# Nanobody edits against a PepSY-like protein from Bacteroidota

The target was a putative beta-lactamase-inhibitor-like, PepSY-like protein from Bacteroidota.

Target sequence: MKKQILYIAALGLFTFSNAQDLYPNQVPSVILNEFNSRFPNASDVEWEMKGALYNVEFETGWDRDHEVWYDPEGKIVRQKDEITAKELPEAVSQTIKTKFKGYRIDDVERISDKGETVYKVEVNSLLKDDWDLVLNDKGELLSQTPD

Starting nanobody, numbered sequentially along the chain: QVQLVESGGGLVQAGGSLRLSCAASGRTSSLLAMGWFRQAQGKEREFVATINLILEKTYYTNSVKGRFTISRDDATNTVYLQMNSLKPEDTAIYYCAAKGLSSYGYYYRPGGYDYWGQGTQVTVSS

Structure prediction before any mutation:
């Protein structure tokens, strides 16, 4: 849907490696079988090659966006899941509440990368800069950058 | 536990191009960012460019914007610095740096990074 447009506008084309749209018949069957078994209710499924990885974007439920990266053997090496602010670990919510008073949480993603989990939290304010935050599950702020 | 190896440095004429590579090995699953700093003779190490691997966003010092492009290969944990329109003032030792998931640090300061390469010399002749 609109995610590819946002990535292009926010990150520019040079921030991504070689990305190539794929039809499902260009995706190894080991990957397709794993995907269909794990995400049987996925919709709006779009496949790409990103470097040597197979990337799939899809939606579930109430228009929740997801991205998954598979290696050629069918193992998930990275996953991004849109979640709600209520689904954040309490420690993460508390850090945002105390360090970013007056900000609203806009978008939240849970990102799993090779066994590590972090949370990307976009916060915004009426009069101040919007921020992209990265926190671990213990609520430690790891990165704060302009949106 | 993360090792960084730079390559691609060398001598080039003003206006030319070079592409630096930085390969990360070890426990690379814990990296938040990878970037480049440079140190000219007699000067302090200064920020050049970085990519936040989680946010997939890039940041540049002003003097290199529009000339340098940082990018990465997700499969190999390799980050590249494409340097175009090189100037004599770009002459420096270029260091690859990486930030883990352990603590906060400013992306434009050396103290914000946990791992460092040995550096590669870039020399731009007039």
């Amino acid at each position: 849907m609109k995610k590819q447009i946002l990535y292009i506008a926010a990150l520019g084309l040079f921030t991504f490696s070689n990305a190539q749209d794929l039809y499902p018949n260009q995706v190894p069957s080991v990957i397709l079988n794993e995907f269909n078994s794990r995400f049987p209710n996925a919709s709006d499924v779009e496949w790409e090659m990103k470097g040597a990885l197979y990337n799939v974007e899809f939606e579930t439920g109430w228009d929740r966006d997801h991205e998954v990266w598979y290696d050629p053997e069918g193992k998930i090496v990275r996953q991004k899941d849109e979640i709600t602010a209520k689904e954040l670990p309490e420690a993460v919510s508390q850090t945002i509440k105390t360090k970013f008073k007056g900000y609203r949480i806009d978008d939240v993603e849970r990102i799993s990368d090779k066994g590590e989990t972090v949370y990307k939290v976009e916060v915004n304010s009426l009069l101040k800069d919007d921020w992209d935050l990265v926190l671990n599950d213990k609520g430690e702020l790891l990165s704060q950058t302009p949106d | 536990q993360v090792q960084l190896v730079e390559s691609g440095g060398g001598l080039v004429q003003a206006g030319g191009s070079l592409r630096l590579s930085c390969a990360a090995s070890g426990r690379t699953s814990s990296l938040l960012a990878m970037g480049w700093f440079r140190q000219a003779q007699g000067k302090e190490r200064e920020f050049v460019a970085t990519i936040n691997l989680i946010l997939e966003k890039t940041y540049y010092t002003n003097s290199v914007k529009g000339r340098f492009t940082i990018s990465r290969d997700d499969a190999t944990n390799t980050v590249y610095l494409q340097m175009n329109s090189l100037k004599p003032e770009d002459t420096a030792i270029y260091y690859c740096a990486a930030k883990g998931l352990s603590s906060y640090g400013y992306y434009y300061r050396p103290g914000g990074y946990d791992y460092w390469g040995q550096g590669t010399q870039v020399t731009v002749s007039s």

All structures and binding changes here were computed for each variant, and none was measured.

Step 1. L55R replaced the binder's Leu55 in CDR2, which lay against target Lys120, Asp132, Val134 and Thr145. The prediction suggested much poorer binding than for the starting design, which remained the running best. The variant could not be placed reliably on the target. Although Asp132 offered an opposite charge, arginine probably gave up the hydrophobic fit against Val134 and brought a positive charge close to Lys120.

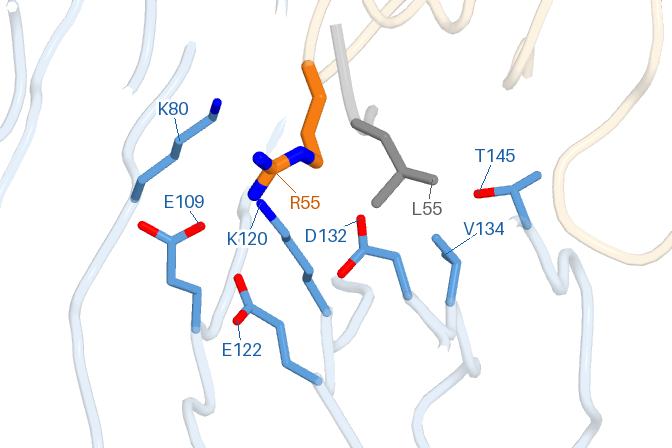
L55R laid onto the earlier design's pose near target Lys120, Asp132, Val134 and Thr145, with the old side chain gray, the new one orange and target residues blue. Only one of the repeated predictions is pictured each time, with dashes for its possible hydrogen bonds; the description keeps to bonds found in a majority of the models.

Step 2. K57Y changed Lys57 in CDR2, which formed salt bridges with target Asp132 and Asp147. Predicted binding was greatly weakened relative to the running best, and the edit was dropped. No dependable binding geometry emerged. Tyrosine cannot pair its charge with an aspartate, so this acidic patch likely preferred the flexible, positive lysine.

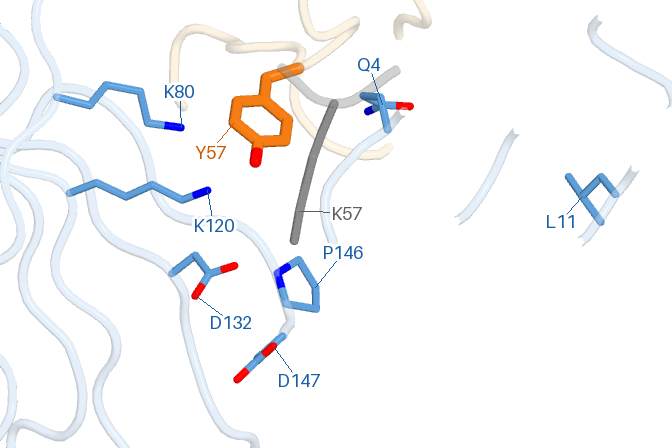
K57Y with target residues including Lys120, Asp132, Pro146 and Asp147.

Step 3. S102R altered Ser102 in CDR3, which only grazed target Leu142. This binder was expected to bind about as strongly as the running best, and it was not kept. Arg102 found no consistent partner. Elsewhere, the binder's Tyr107 took over from Leu55 in contacting target Thr145. The arginine probably remained in solvent, where it neither helped nor interfered.

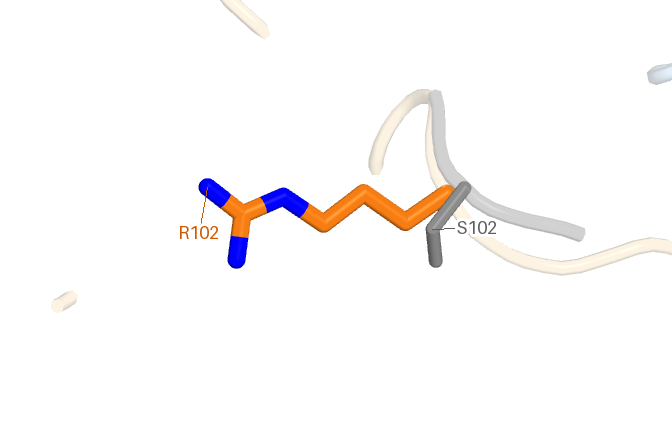
S102R, with no target residue near enough to be drawn.

Step 4. L101S shortened Leu101 in CDR3, which rested on target Glu116, Val118 and Leu142. The computed verdict was a severely impaired binder, so leucine stayed. The variant's position on the target was uncertain. A small polar serine would leave Val118 and Leu142 uncovered, which likely removed an important hydrophobic anchor.

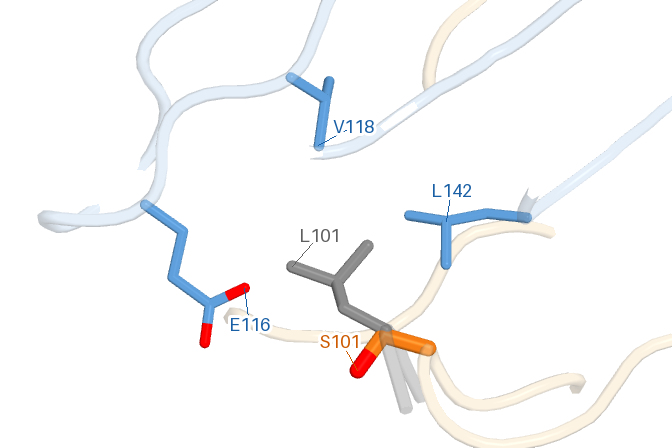
L101S with target Glu116, Val118 and Leu142.

Step 5. L101Q put glutamine in place of the same Leu101, with its contacts to target Glu116, Val118 and Leu142. In this variant, the modelled interaction was sharply weakened, and the running best stood. Again there was no trustworthy pose. Glutamine has roughly the bulk of leucine but ends in a polar amide, so the two edits at this position suggested that the patch needed hydrophobic character as well as volume.

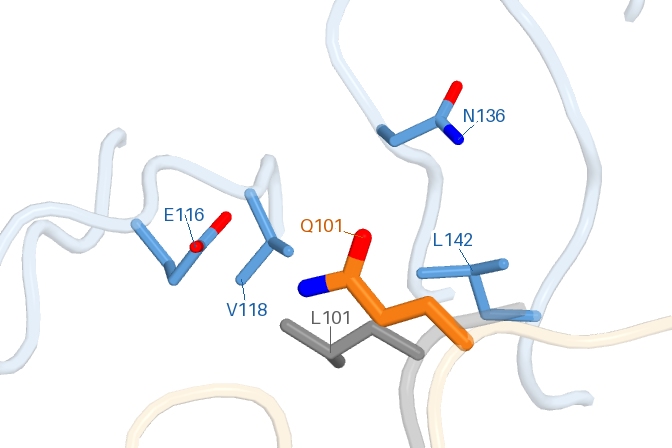
L101Q with target Glu116, Val118, Asn136 and Leu142.

Step 6. L32Y enlarged Leu32 in CDR1, which sat against target Val134, Leu142 and Ser143. The variant's predicted affinity decreased, and it was set aside. It did not settle into a reliable pose. A rigid aromatic ring may have been too large, or the wrong shape, for a space that branched leucine filled well.

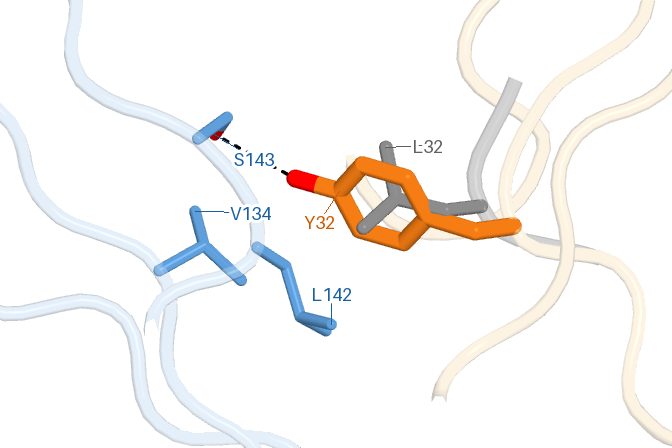
L32Y with target Val134, Leu142 and Ser143.

Step 7. E56L removed the charge of Glu56 in CDR2, which made salt bridges with target Arg78 and Lys80. The calculation pointed to much poorer binding, so glutamate was retained. The complex could not be modelled with confidence. Leucine would leave both basic residues without their partner, the likely cause of the loss.

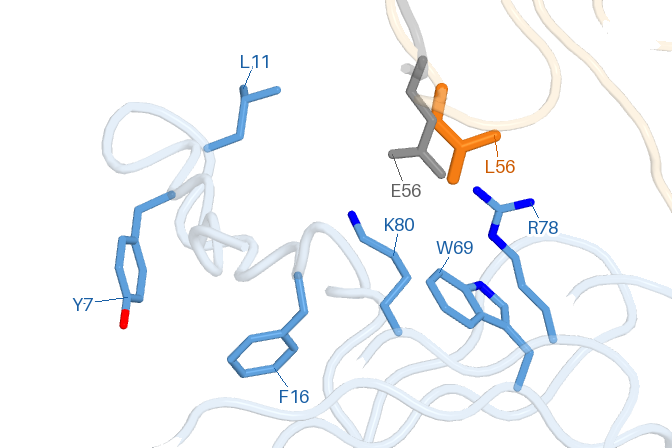
E56L with target residues including Trp69, Arg78 and Lys80.

Step 8. S30G trimmed Ser30 in CDR1, which made only glancing contact with target Glu116. Predicted binding was essentially unchanged relative to the running best, which kept its serine. Gly30 brushed Glu116 just as lightly. The serine hydroxyl apparently contributed little.

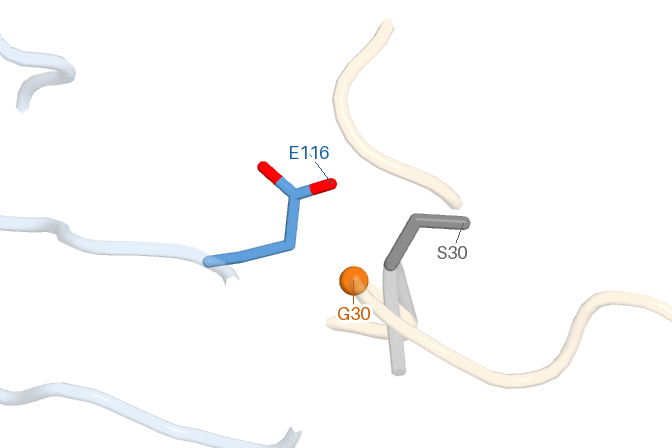
S30G with target Glu116.

Step 9. S103R lengthened Ser103 in CDR3, which lay at the edge of target Leu142 and hardly met it. This binder was predicted to bind more strongly and became the running best. Arg103 had the same marginal contact, and the binder's Leu55 lost its packing against target Thr145. The contacts did not explain the gain. A longer-range attraction to acidic target residues such as Glu140 was possible, but no salt bridge appeared.

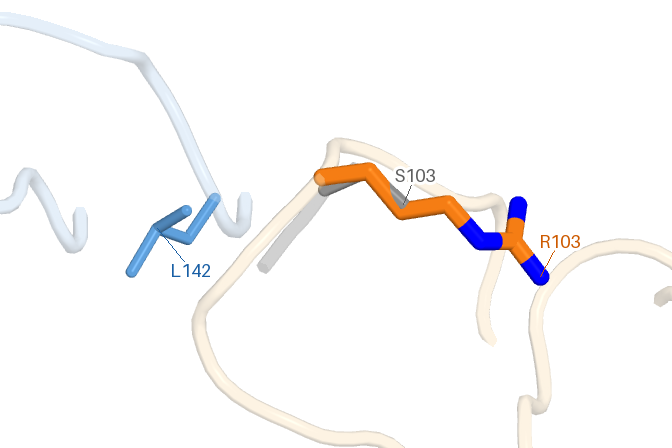
S103R with target Leu142.

Step 10. R103Y exchanged the newly installed Arg103, still only skimming target Leu142, for tyrosine. The computed verdict was an impaired binder, and arginine was carried forward. Tyr103 was no more engaged with Leu142, while the binder's Leu32 lost contact with target Val134. Since arginine outperformed both a small and a large neutral residue, its charge may have mattered, though the direct contacts could not confirm this.

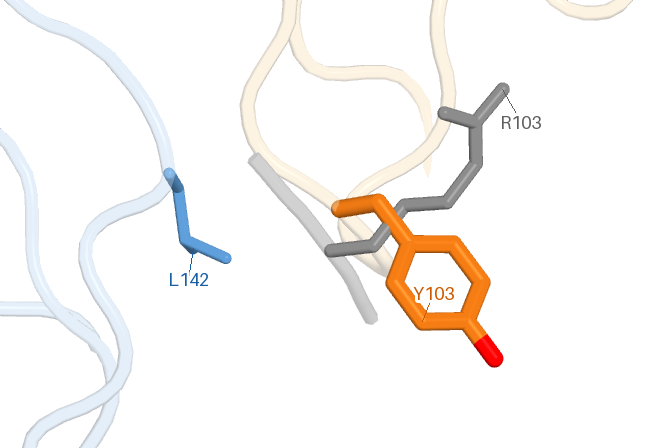
R103Y with target Leu142.

Step 11. S30F placed an aromatic ring at Ser30 in CDR1, where serine scarcely reached target Glu116. In this variant, the modelled interaction was strengthened, and the running best became S103R+S30F. Phe30 packed against target Ile111, Asp113, Glu116 and Val118. The binder also gained hydrogen bonds from Lys57 to the backbone of target Pro146 and from the Leu101 backbone to target Asn136. Its Ile54 lost contact with Val118, and Lys57 lost the salt bridge to Asp147. The ring probably helped by covering nonpolar surface that serine and glycine were too small to reach.

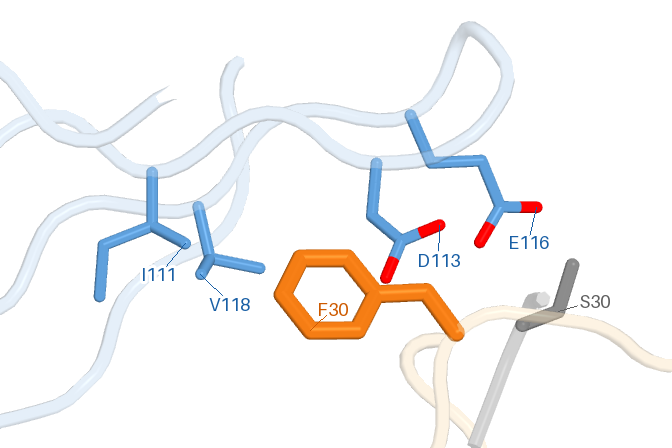
S30F with target Ile111, Asp113, Glu116 and Val118.

Step 12. L32F substituted phenylalanine for Leu32 in CDR1, which touched target Val134, Leu142 and Ser143. The variant's predicted affinity decreased steeply, and the edit was discarded. No credible placement on the target was found. Phenylalanine lacks the hydroxyl of the tyrosine tried earlier, so the size or flat shape of the ring was the more likely problem in both cases.

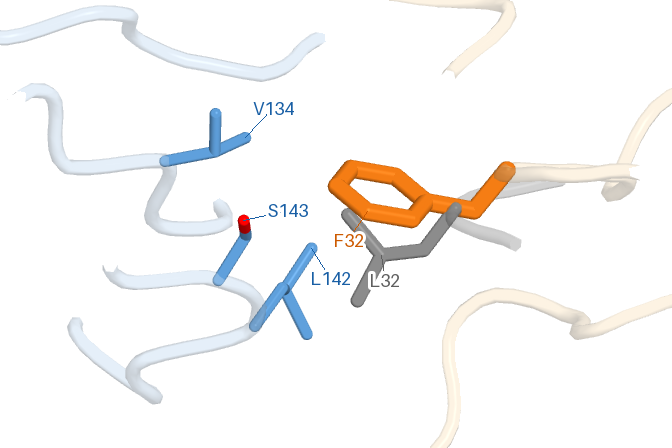
L32F with target Val134, Leu142 and Ser143.

Step 13. Y104G removed the side chain of Tyr104 in CDR3, which lay along target Leu141, Leu142 and Ser143. The prediction indicated far poorer binding, and tyrosine stayed. Gly104 only brushed the two leucines. The binder's Leu32 lost contact with target Ser143, and Leu101 lost both its packing on Val118 and its backbone hydrogen bond to Asn136. Lys57 regained the Asp147 salt bridge and Arg103 met target Glu140, but these did not compensate. The ring likely both covered this strand and helped seat the rest of CDR3.

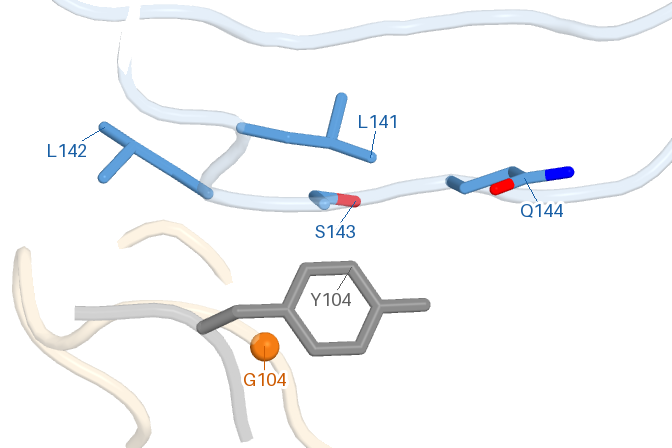
Y104G with target Leu141, Leu142, Ser143 and Gln144.

Step 14. G105W added a large side chain at Gly105 in CDR3, which had only slight contact with target Leu142. Predicted binding was greatly improved, and the running best became S103R+S30F+G105W. Trp105 formed a backbone-to-backbone hydrogen bond with Leu142, while the binder's Leu32 lost contact with target Ser143. Because the new bond did not involve the indole ring, the benefit may have been indirect. Replacing a flexible glycine could have held the loop in a shape suited to pairing with the target's strand.

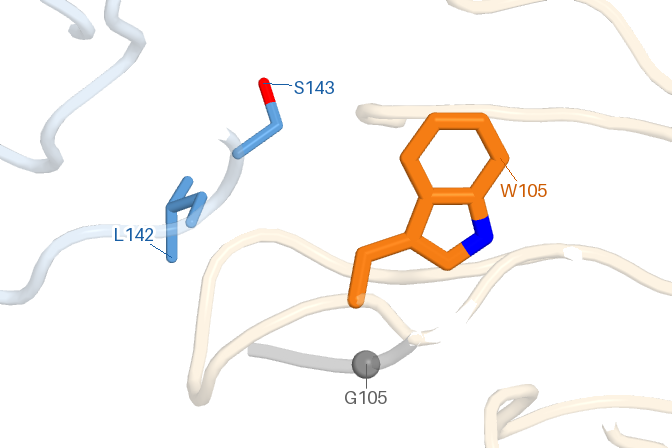
G105W with target Leu142 and Ser143.

Step 15. L55F enlarged Leu55 in CDR2, which by then packed against target Lys120, Asp132 and Val134. This binder was expected to bind more weakly than the running best and was not adopted. Phe55 kept those contacts and reached target Glu122 and Leu133, and the binder's Ile54 picked up Ile111 and Lys120. However, the binder lost the hydrogen bonds from Asn52 to target Ser143 and from the Leu101 backbone to Asn136, along with the packing of Lys57 on Thr145. The ring probably shifted the binder at the expense of these interactions. Together with L55R, this suggested a site suited to a leucine-sized hydrophobic residue.

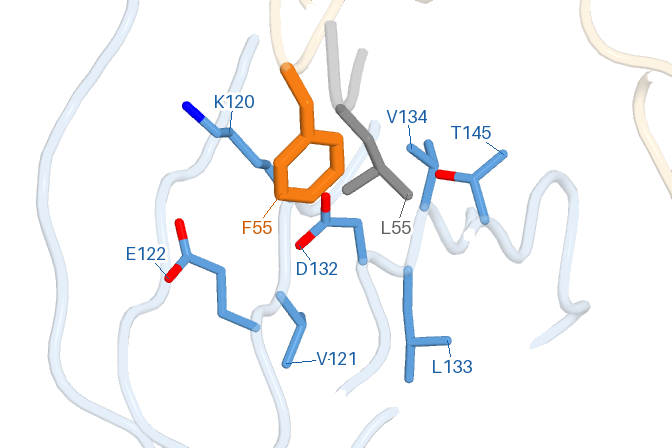
L55F with target residues including Lys120, Glu122, Asp132, Leu133 and Val134.

Step 16. Y104N replaced Tyr104, which now covered target Leu141, Leu142, Ser143 and Gln144 and hydrogen-bonded to the Gln144 backbone. The computed verdict was a severely impaired binder, leaving the running best in place. Asn104 held no lasting contact, although the binder's Trp105 came to rest on target Ser143. Asparagine can form hydrogen bonds, but like glycine it probably lacked the reach and broad surface of tyrosine.

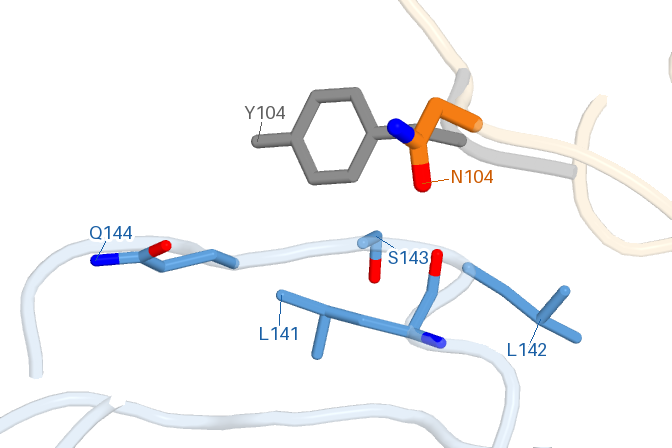
Y104N with target Leu141, Leu142, Ser143 and Gln144.

The best design overall was S30F+S103R+G105W. It was predicted to bind far better than the starting nanobody, with a confidently modelled interface.

Final sequence: QVQLVESGGGLVQAGGSLRLSCAASGRTSFLLAMGWFRQAQGKEREFVATINLILEKTYYTNSVKGRFTISRDDATNTVYLQMNSLKPEDTAIYYCAAKGLSRYWYYYRPGGYDYWGQGTQVTVSS

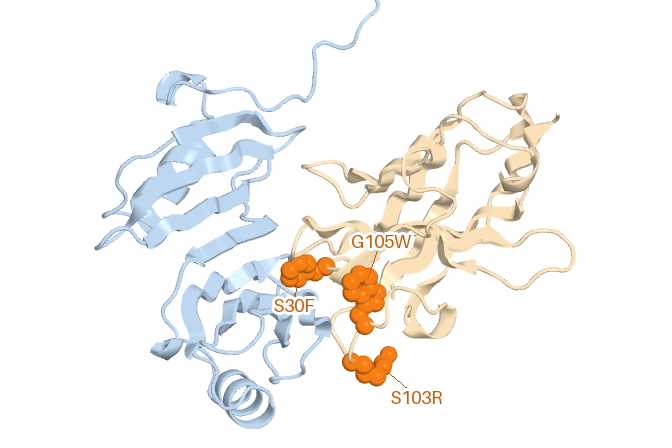
The whole final complex, with the target pale blue, the binder pale orange and the side chains that differ from the start as orange spheres.

For this target, the predictions favored hydrophobic cover of the strands bearing Ile111, Val118, Val134 and Leu142. The binder supplied it with leucines at 32, 55 and 101, supported by Ile54, and with phenylalanine at 30. In CDR3, they favored Tyr104 along target Leu141 to Gln144 and tryptophan at 105, whose backbone paired with Leu142. Arginine was preferred at 103 for reasons the contacts left unclear.

The predictions also favored keeping the binder's Glu56 and Lys57. Each was replaced only once, however, and their starting salt bridges were absent from the final model. That model included hydrogen bonds from binder Ser29, Asn52, Tyr59 and Ser102 to target Lys114, Ser143, Thr145 and Glu140, respectively, though none was shown to be essential. The changes to avoid, by these predictions, were aromatic rings at 32, arginine or phenylalanine at 55, polar residues at 101, small residues at 104, and bulky uncharged replacements at 56 or 57.